The binder covered a largely helical surface on a bacterial fatty acid kinase subunit A-like middle domain-containing protein. Two helices and their adjoining loops formed the site, presenting nonpolar side chains among polar and acidic ones. The binder was a nanobody, numbered here sequentially along its chain rather than by an antibody scheme.

Target sequence: MRRYVLEFVLDTHNASLETIRNSLVEFGDCLQISRINQETAGDSESFKIQIQTEEPTAIFDICSEFGRIKSVKINENGG

Starting nanobody: EVQLVESGGGLVQAGGSLGLSCSASGLTSRIVYTGWYRQAPGKQREFVARIFRAGVTRYADTVKGRFTISRDNAKNTVYLQMNSLKPEDTAVYYCSSTTPEGLDYWGQGTLVTVSS

Predicted complex (target, then binder):
Amino acid sequence: MRRYVLEFVLDTHNASLETIRNSLVEFGDCLQISRINQETAGDSESFKIQIQTEEPTAIFDICSEFGRIKSVKINENGG
Amino acid sequence: EVQLVESGGGLVQAGGSLGLSCSASGLTSRIVYTGWYRQAPGKQREFVARIFRAGVTRYADTVKGRFTISRDNAKNTVYLQMNSLKPEDTAVYYCSSTTPEGLDYWGQGTLVTVSS
């Protein structure tokens, strides 16, 4: 019913960007995923994710399987 | 090692129902989602349904409203309930599980034949 613009950071360990994209693309539109600098040593990767969706809880539930979600911004979109 | 075993395929009349199972063993890695795919003779494999570890589901438009994917966490088993079957649903159905790293595990497939 309501549409949201989500922006958040996803801290992963060795996760595939393609798998993250394939997991999210069906639950929204305007999906943007960009790799950001590592904050820790090792195989950790962080992604900045932006998506417009009517199912924000589905997005966060899915992303929690890849890693830790942080820096969340949620804007409610009237349309 | 991870092994996926499909079962439940067979011959069914159009309008009928059939339930498929995908049992997983040897799971030592986290699985992000498990899905069903199908391949009809002479066609490319196509997505049917997917269930994420968190319980979120997704369906191909061609099966939406007729098929239901579900999971029993205690049994490490994913199910596909297929109702209102059509001859166009005839295919080999494959179960696949995917890790966060993008590694895919596949079952051997189970044949579903829907007669008119």

In the starting model, the binder's CDR2 loop placed Phe52 against target Ser23, Phe27 and Ile62, and Val56 against Phe27, Ala58 and Ile62. Binder Arg50 and Arg53 formed salt bridges with target Glu26 and Glu65, respectively. Val32 in CDR1 and Pro100 in CDR3 both rested on target Phe66.

All structures and outcomes described here are computational predictions, untested by experiment. Each variant was built on, and compared with, the best design so far, called the reference.

## Variant 1: R53I/G102A

With R53I/G102A, predicted affinity decreased. Ile53 in CDR2 still lay against target Glu65 but lacked the charge for arginine's salt bridge. In CDR3, Gly102 had only grazed target Ser16 and Thr19, whereas Ala102 hydrogen-bonded to Thr19 through its backbone, as did binder Pro100. The two changes could not be judged separately, and neither was kept.

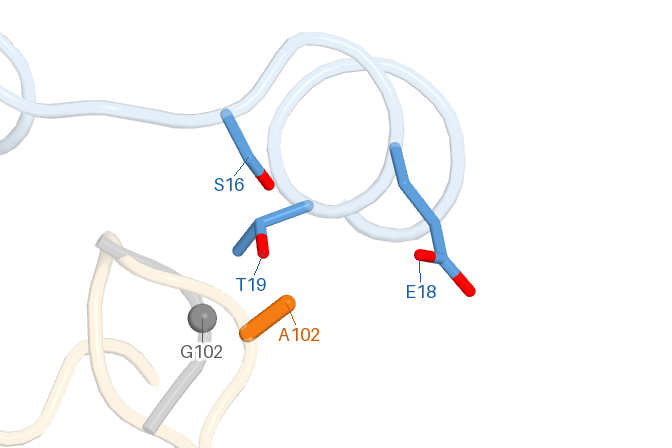
G102A near target Ser16, Glu18 and Thr19, with the old side chain gray, the new one orange and target residues blue. Dashes in these pictures mark polar contacts in a single prediction; the text goes by what most predictions agree on, which may be fewer bonds.

## Variant 2: R30Y/A54E

R30Y/A54E was predicted to be strongly deleterious, and no reliable binding arrangement emerged. Binder Arg30 had scarcely reached target Ser64 and Glu65, while Ala54 had sat against target Asp61. A glutamate at 54 would put like charges together, a plausible cause, although Tyr30 may also have contributed.

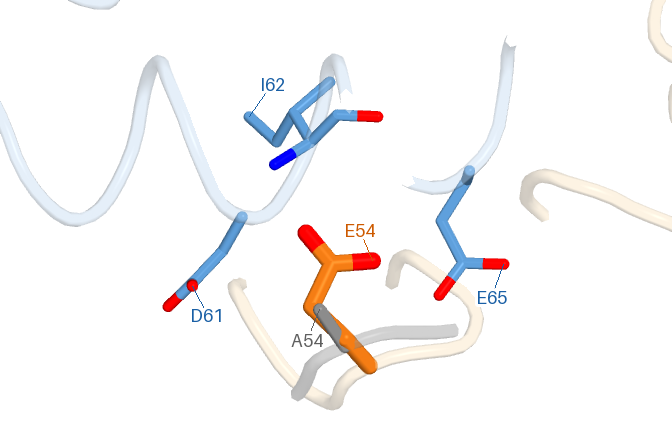
A54E beside target Asp61, Ile62 and Glu65.

## Variant 3: R30D

Predicted binding was stronger with R30D. The CDR1 arginine had been marginal to the interface, and the aspartate made no persistent target contact. Elsewhere, binder Pro100 left target Phe66, settled against Asn14 and gained a backbone hydrogen bond to Thr19. These contacts did not clearly explain the benefit, which may have been indirect. R30D was carried forward as the new reference.

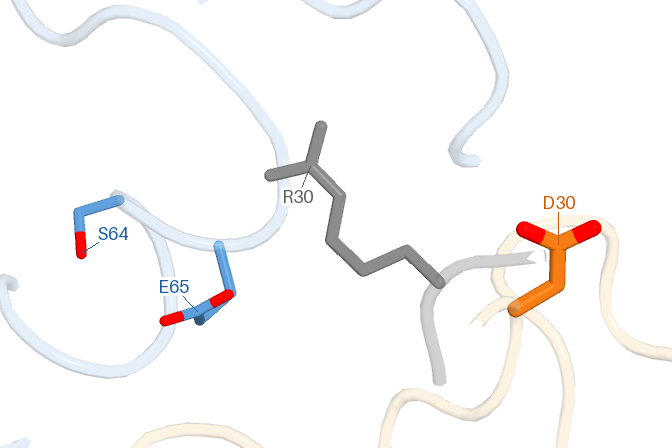
R30D with target Ser64 and Glu65.

## Variant 4: R53S

R53S was predicted to be neutral. The short serine gave up arginine's packing and salt bridge with target Glu65, leaving only a faint contact. That ion pair therefore appeared dispensable, perhaps because water competes well for exposed charges. The reference kept Arg53.

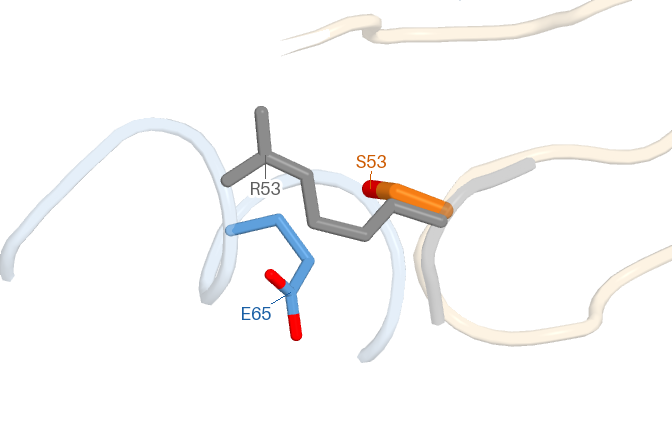
R53S next to target Glu65.

## Variant 5: Y33L/R53Y

The modelled interface deteriorated sharply with Y33L/R53Y. Tyr33 in CDR1 had brushed target Asn22 and Ser23, and leucine only brushed Ser23. Tyr53 lay against target Glu65 without a salt bridge. Since serine had shed that bridge harmlessly, the listed contacts explained little. The loss of the ring at 33 or the arrival of one at 53 may have disturbed the loops.

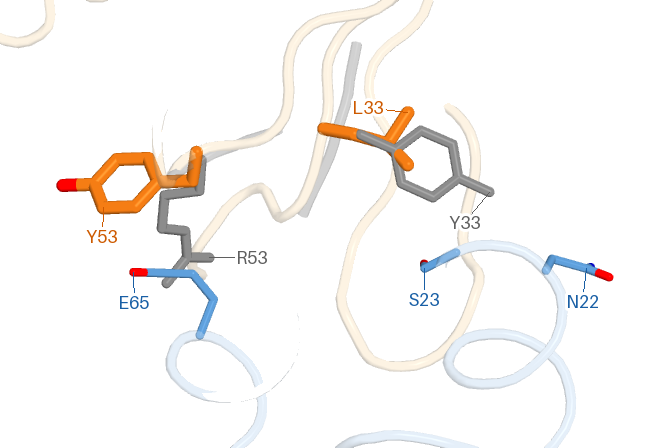
Y33L and R53Y with target Asn22, Ser23 and Glu65.

## Variant 6: R53K/P100R

R53K/P100R was predicted to boost binding. Lys53 retained packing on target Glu65 but not the salt bridge. Pro100 had rested on target Asn14 and Ala15, with backbone hydrogen bonds to Ser16 and Thr19. Arg100 kept the Ser16 bond, packed against Phe66 and hydrogen-bonded to the target backbone at His13, Asn14, Glu65 and Phe66.

Arginine's long side chain ends in a group that can donate to several carbonyl oxygens, which suits a gap between a loop and a helix end. Binder Glu101 also gained a hydrogen bond to target Asn14, while Arg58 lost one to the Glu26 backbone. Arg100 seemed the likelier source of the gain, though it was not introduced alone. Both changes joined R30D in the reference.

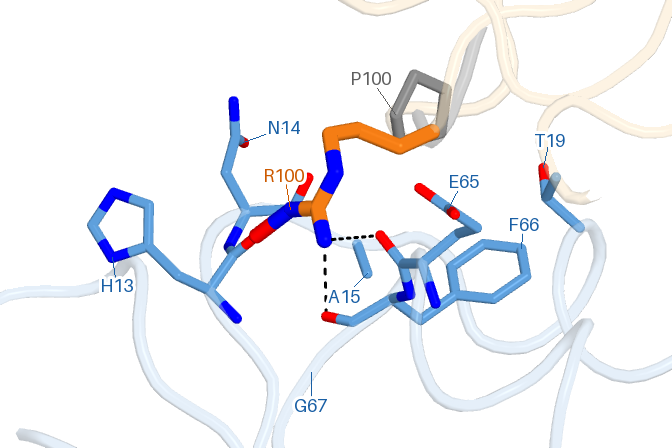
P100R among target His13, Asn14, Ala15, Thr19, Glu65 and Phe66.

## Variant 7: G102L

G102L lowered predicted affinity. Where glycine had hardly met the target, leucine packed against Glu18, Thr19 and Asn22, and binder Tyr33 and Arg58 gained polar contacts with target Asn22 and Glu26, respectively. However, Arg100 lost its hydrogen bonds to the target backbone at His13, Ser16 and Phe66. The added bulk probably shifted CDR3, costing more than the new contacts returned.

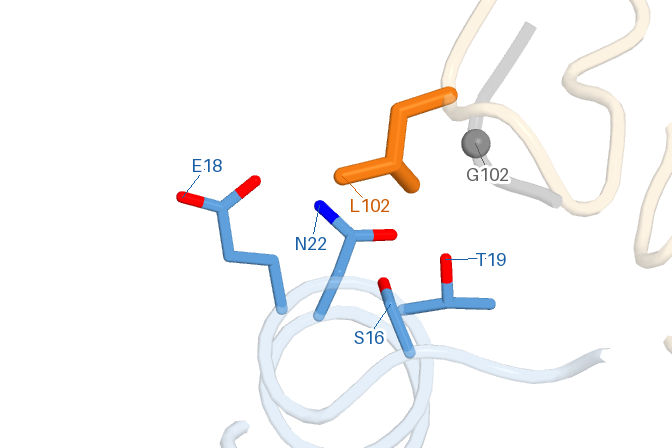
G102L against target Ser16, Glu18, Thr19 and Asn22.

## Variant 8: R58Y

Predicted binding was essentially unchanged by R58Y. Like arginine, tyrosine at this CDR2 position packed against target Glu26 and Phe27, but it could not reproduce the salt bridge to Glu55. A large side chain covering that surface seemed sufficient, with or without a charge. Arg58 stayed.

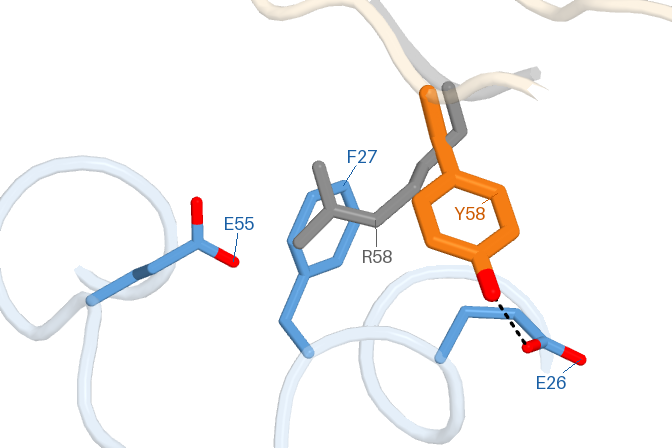
R58Y with target Glu26, Phe27 and Glu55.

## Variant 9: R100Q

R100Q was predicted to diminish binding. Glutamine packed against target Asn14, Ala15 and Phe66, kept the bonds to the Ser16 and Glu65 backbone, and added one from its own backbone to Thr19. It lost those to the His13, Asn14 and Phe66 backbone. This single change supported a specific role for arginine, as a shorter, neutral amide apparently could not bridge the site as well.

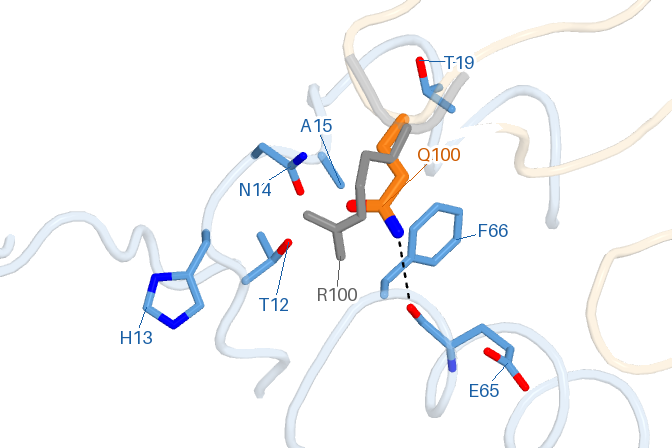
R100Q among target His13, Asn14, Ala15, Thr19, Glu65 and Phe66.

## Variant 10: F52Y/E101S

Predicted binding was weaker for F52Y/E101S. Tyr52 met the same target residues as phenylalanine, namely Ser23, Phe27 and Ile62. Ser101 lost glutamate's hydrogen bond and packing with target Asn14, while binder Arg58 regained its bond to the Glu26 backbone. Either a hydroxyl in a largely nonpolar patch or the loosened CDR3 contact could have been responsible.

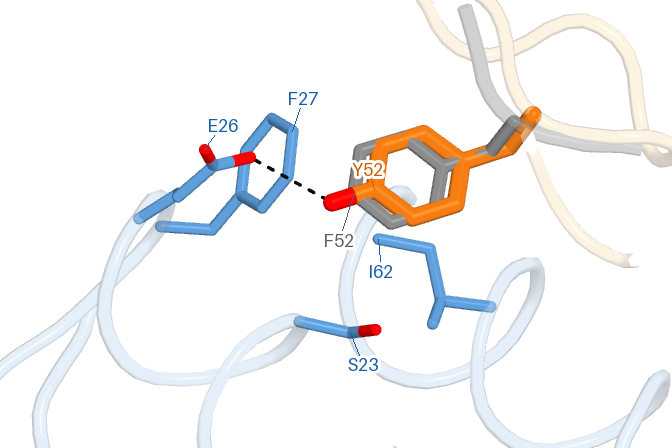
F52Y against target Ser23, Glu26, Phe27 and Ile62.

## Variant 11: E101I/G102R

E101I/G102R was predicted to be deleterious. Ile101 preserved packing on target Asn14 without the hydrogen bond. Arg102 reached target Glu18 for a salt bridge, and the binder backbone at 99, 100 and 102 bonded to Thr19. The contacts alone did not account for the decline, although replacing the flexible glycine may have strained CDR3.

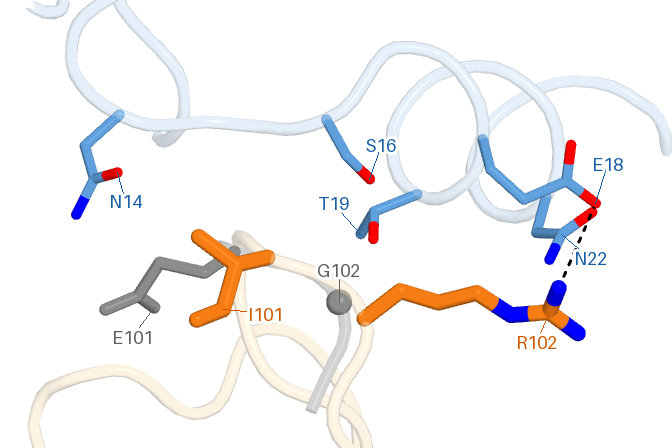
E101I and G102R near target Asn14, Ser16, Glu18, Thr19 and Asn22.

## Variant 12: Y33K/R58D

Y33K/R58D caused a large drop in predicted affinity, leaving the binder's placement uncertain. Tyr33 had lightly touched target Thr19, Asn22 and Ser23, and Arg58 had covered Glu26 and Phe27 while pairing with Glu55. Unlike tyrosine, aspartate at 58 would offer little packing and set a negative charge near those glutamates. Lys33 could have added to the damage.

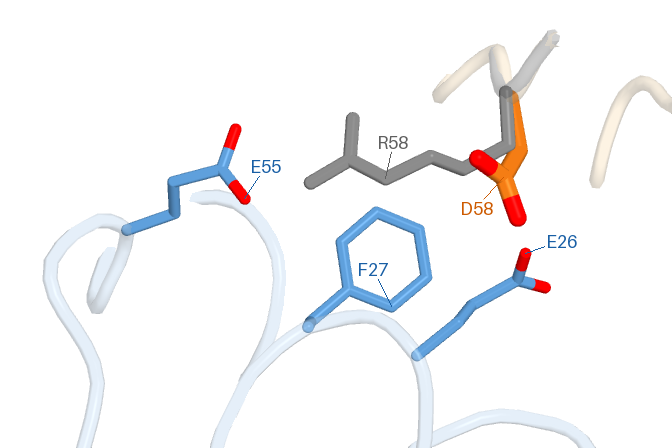
R58D, overlaid on the reference pose, with target Glu26, Phe27 and Glu55.

## Variant 13: V32I

V32I left predicted affinity about where it was. The slightly larger CDR1 side chain kept valine's contact with target Phe66 and extended to Glu65, while binder Ala54 lost its packing on Glu65. One contact seemed to have been traded for another, and Val32 was retained.

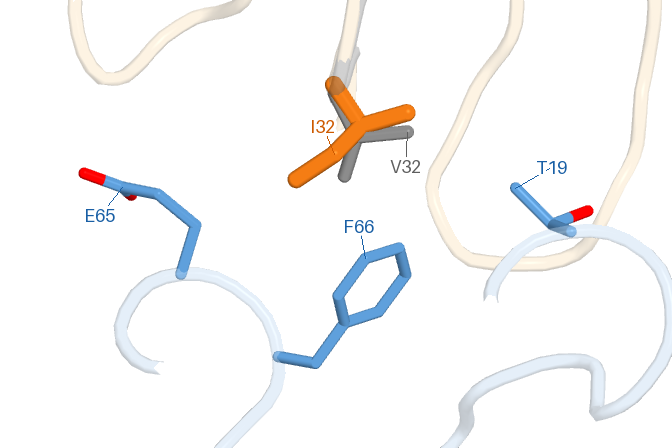
V32I near target Thr19, Glu65 and Phe66.

## Variant 14: E101G

The modelled interface neither improved nor deteriorated with E101G. Glycine gave up the hydrogen bond and packing with target Asn14, remaining only loosely near Asn14, Ser16 and Thr19. The glutamate stayed but appeared inessential. This shifted suspicion toward Tyr52 and Arg102 in variants 10 and 11, though serine and isoleucine at 101 need not behave like glycine.

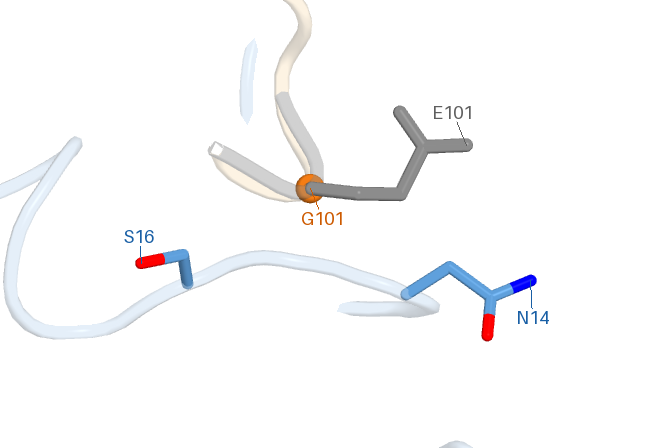
E101G beside target Asn14 and Ser16.

## Variant 15: R50L/R58L

Predicted binding was much weaker with R50L/R58L, and the complex could not be modelled with confidence. The changes removed the Arg50 salt bridge to target Glu26 and the Arg58 bridge to Glu55. Because tyrosine had been tolerated at 58, losing Arg50, or both positive charges together, was a likely cause. Leucine may also have covered target Phe27 less well.

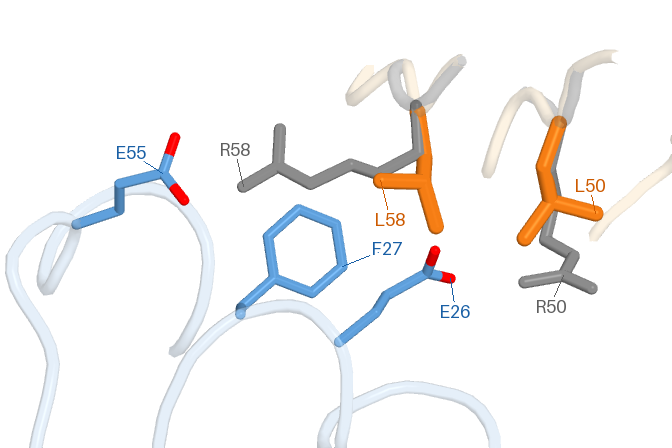
R50L and R58L, overlaid on the reference pose, with target Glu26, Phe27 and Glu55.

## Variant 16: V32I/R100L

For V32I/R100L, predicted affinity fell. Ile32 packed against target Thr19 as well as Phe66. Leu100 contacted target Asn14, Ala15 and Phe66 and bonded through its backbone to Ser16 and Thr19, but its side chain could make none of arginine's hydrogen bonds. With V32I neutral alone, the loss pointed to position 100, where nonpolar packing seemed a poor substitute.

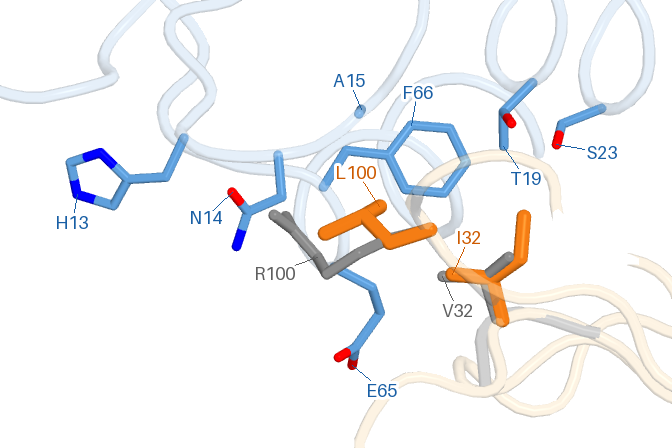
V32I and R100L with target His13, Asn14, Ala15, Thr19, Glu65 and Phe66.

## Variant 17: Y33S/A54K

Y33S/A54K was predicted to diminish binding severely, and no dependable pose was found. Serine removed the ring that had skimmed target Thr19, Asn22 and Ser23. Lysine replaced an alanine nestled against target Asp61 and Glu65, where its charge should have been welcome. Crowding at 54 or lost structural support from Tyr33 could each explain the result.

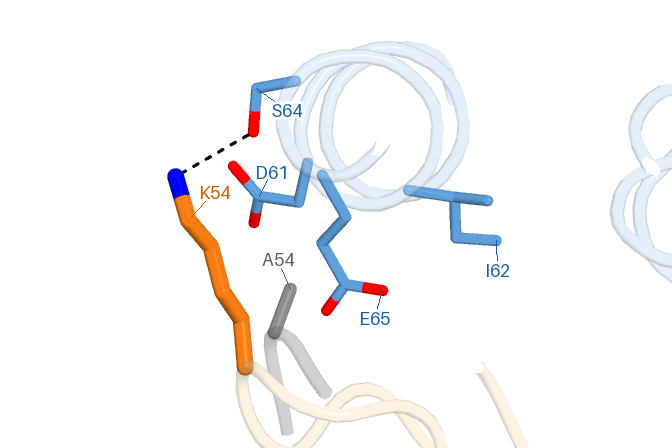
A54K beside target Asp61, Ile62, Ser64 and Glu65.

## Variant 18: R100T/G102D

With R100T/G102D, the modelled interface deteriorated markedly. Thr100 packed on target Asn14 and made backbone bonds to Ser16 and Thr19, but lost arginine's side-chain hydrogen bonds and its Phe66 contact. Asp102, unlike glycine, bonded to target Thr19 and Asn22. Binder Glu101 disengaged from Asn14, while Val32 and Arg58 gained contacts with Thr19 and Glu26, respectively. Losing Arg100 and bringing an acid near target Glu18 may both have hurt.

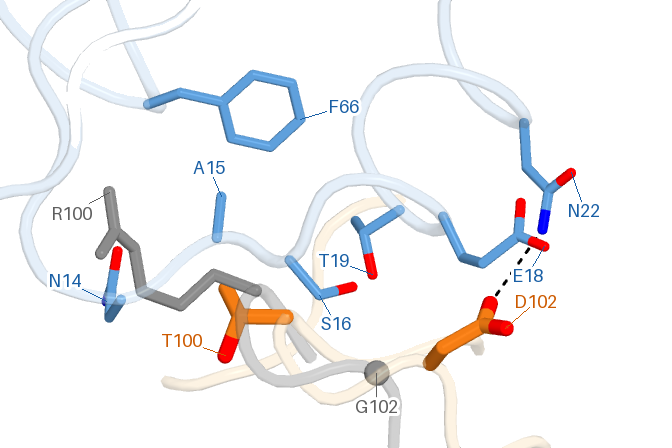
R100T and G102D near target Asn14, Ser16, Glu18, Thr19, Asn22 and Phe66.

## What the predictions favored

The best design was variant 6, carrying R30D/R53K/P100R. Its predicted binding was much stronger than that of the starting nanobody, with moderate confidence in the modelled interface.

Final nanobody: EVQLVESGGGLVQAGGSLGLSCSASGLTSDIVYTGWYRQAPGKQREFVARIFKAGVTRYADTVKGRFTISRDNAKNTVYLQMNSLKPEDTAVYYCSSTTREGLDYWGQGTLVTVSS

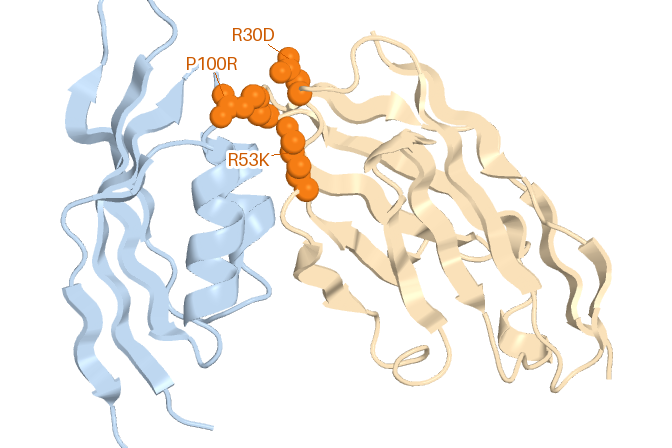
The final complex, with the target pale blue, the binder pale orange and the changed side chains as orange spheres.

The predictions favored arginine at binder position 100, linking the target backbone at His13 and Asn14 to the helix end at Glu65 and Phe66. They also favored keeping Phe52 and Val56 on the nonpolar patch around target Phe27 and Ile62, and Arg50 opposite Glu26, although Val56 was never varied and the other two were never changed alone. Position 58 accepted arginine or tyrosine over target Phe27, and position 32 accepted valine or isoleucine on Phe66. Aspartate was preferred to arginine at 30 for unclear reasons, while the salt bridge from 53 and the side chain at 101 appeared optional.

The models argued against shorter, uncharged residues at 100, bulk in place of Gly102, and acids at 54 or 58 facing the target's own acids. Tyr33 and the small Ala54 also looked best left alone. Apart from the cases of 100 and 102, these warnings rested on paired changes. Overall, predicted binding to this target favored preserving the Arg100 hydrogen bonds and the CDR2 contacts over adding new contacts at the rim.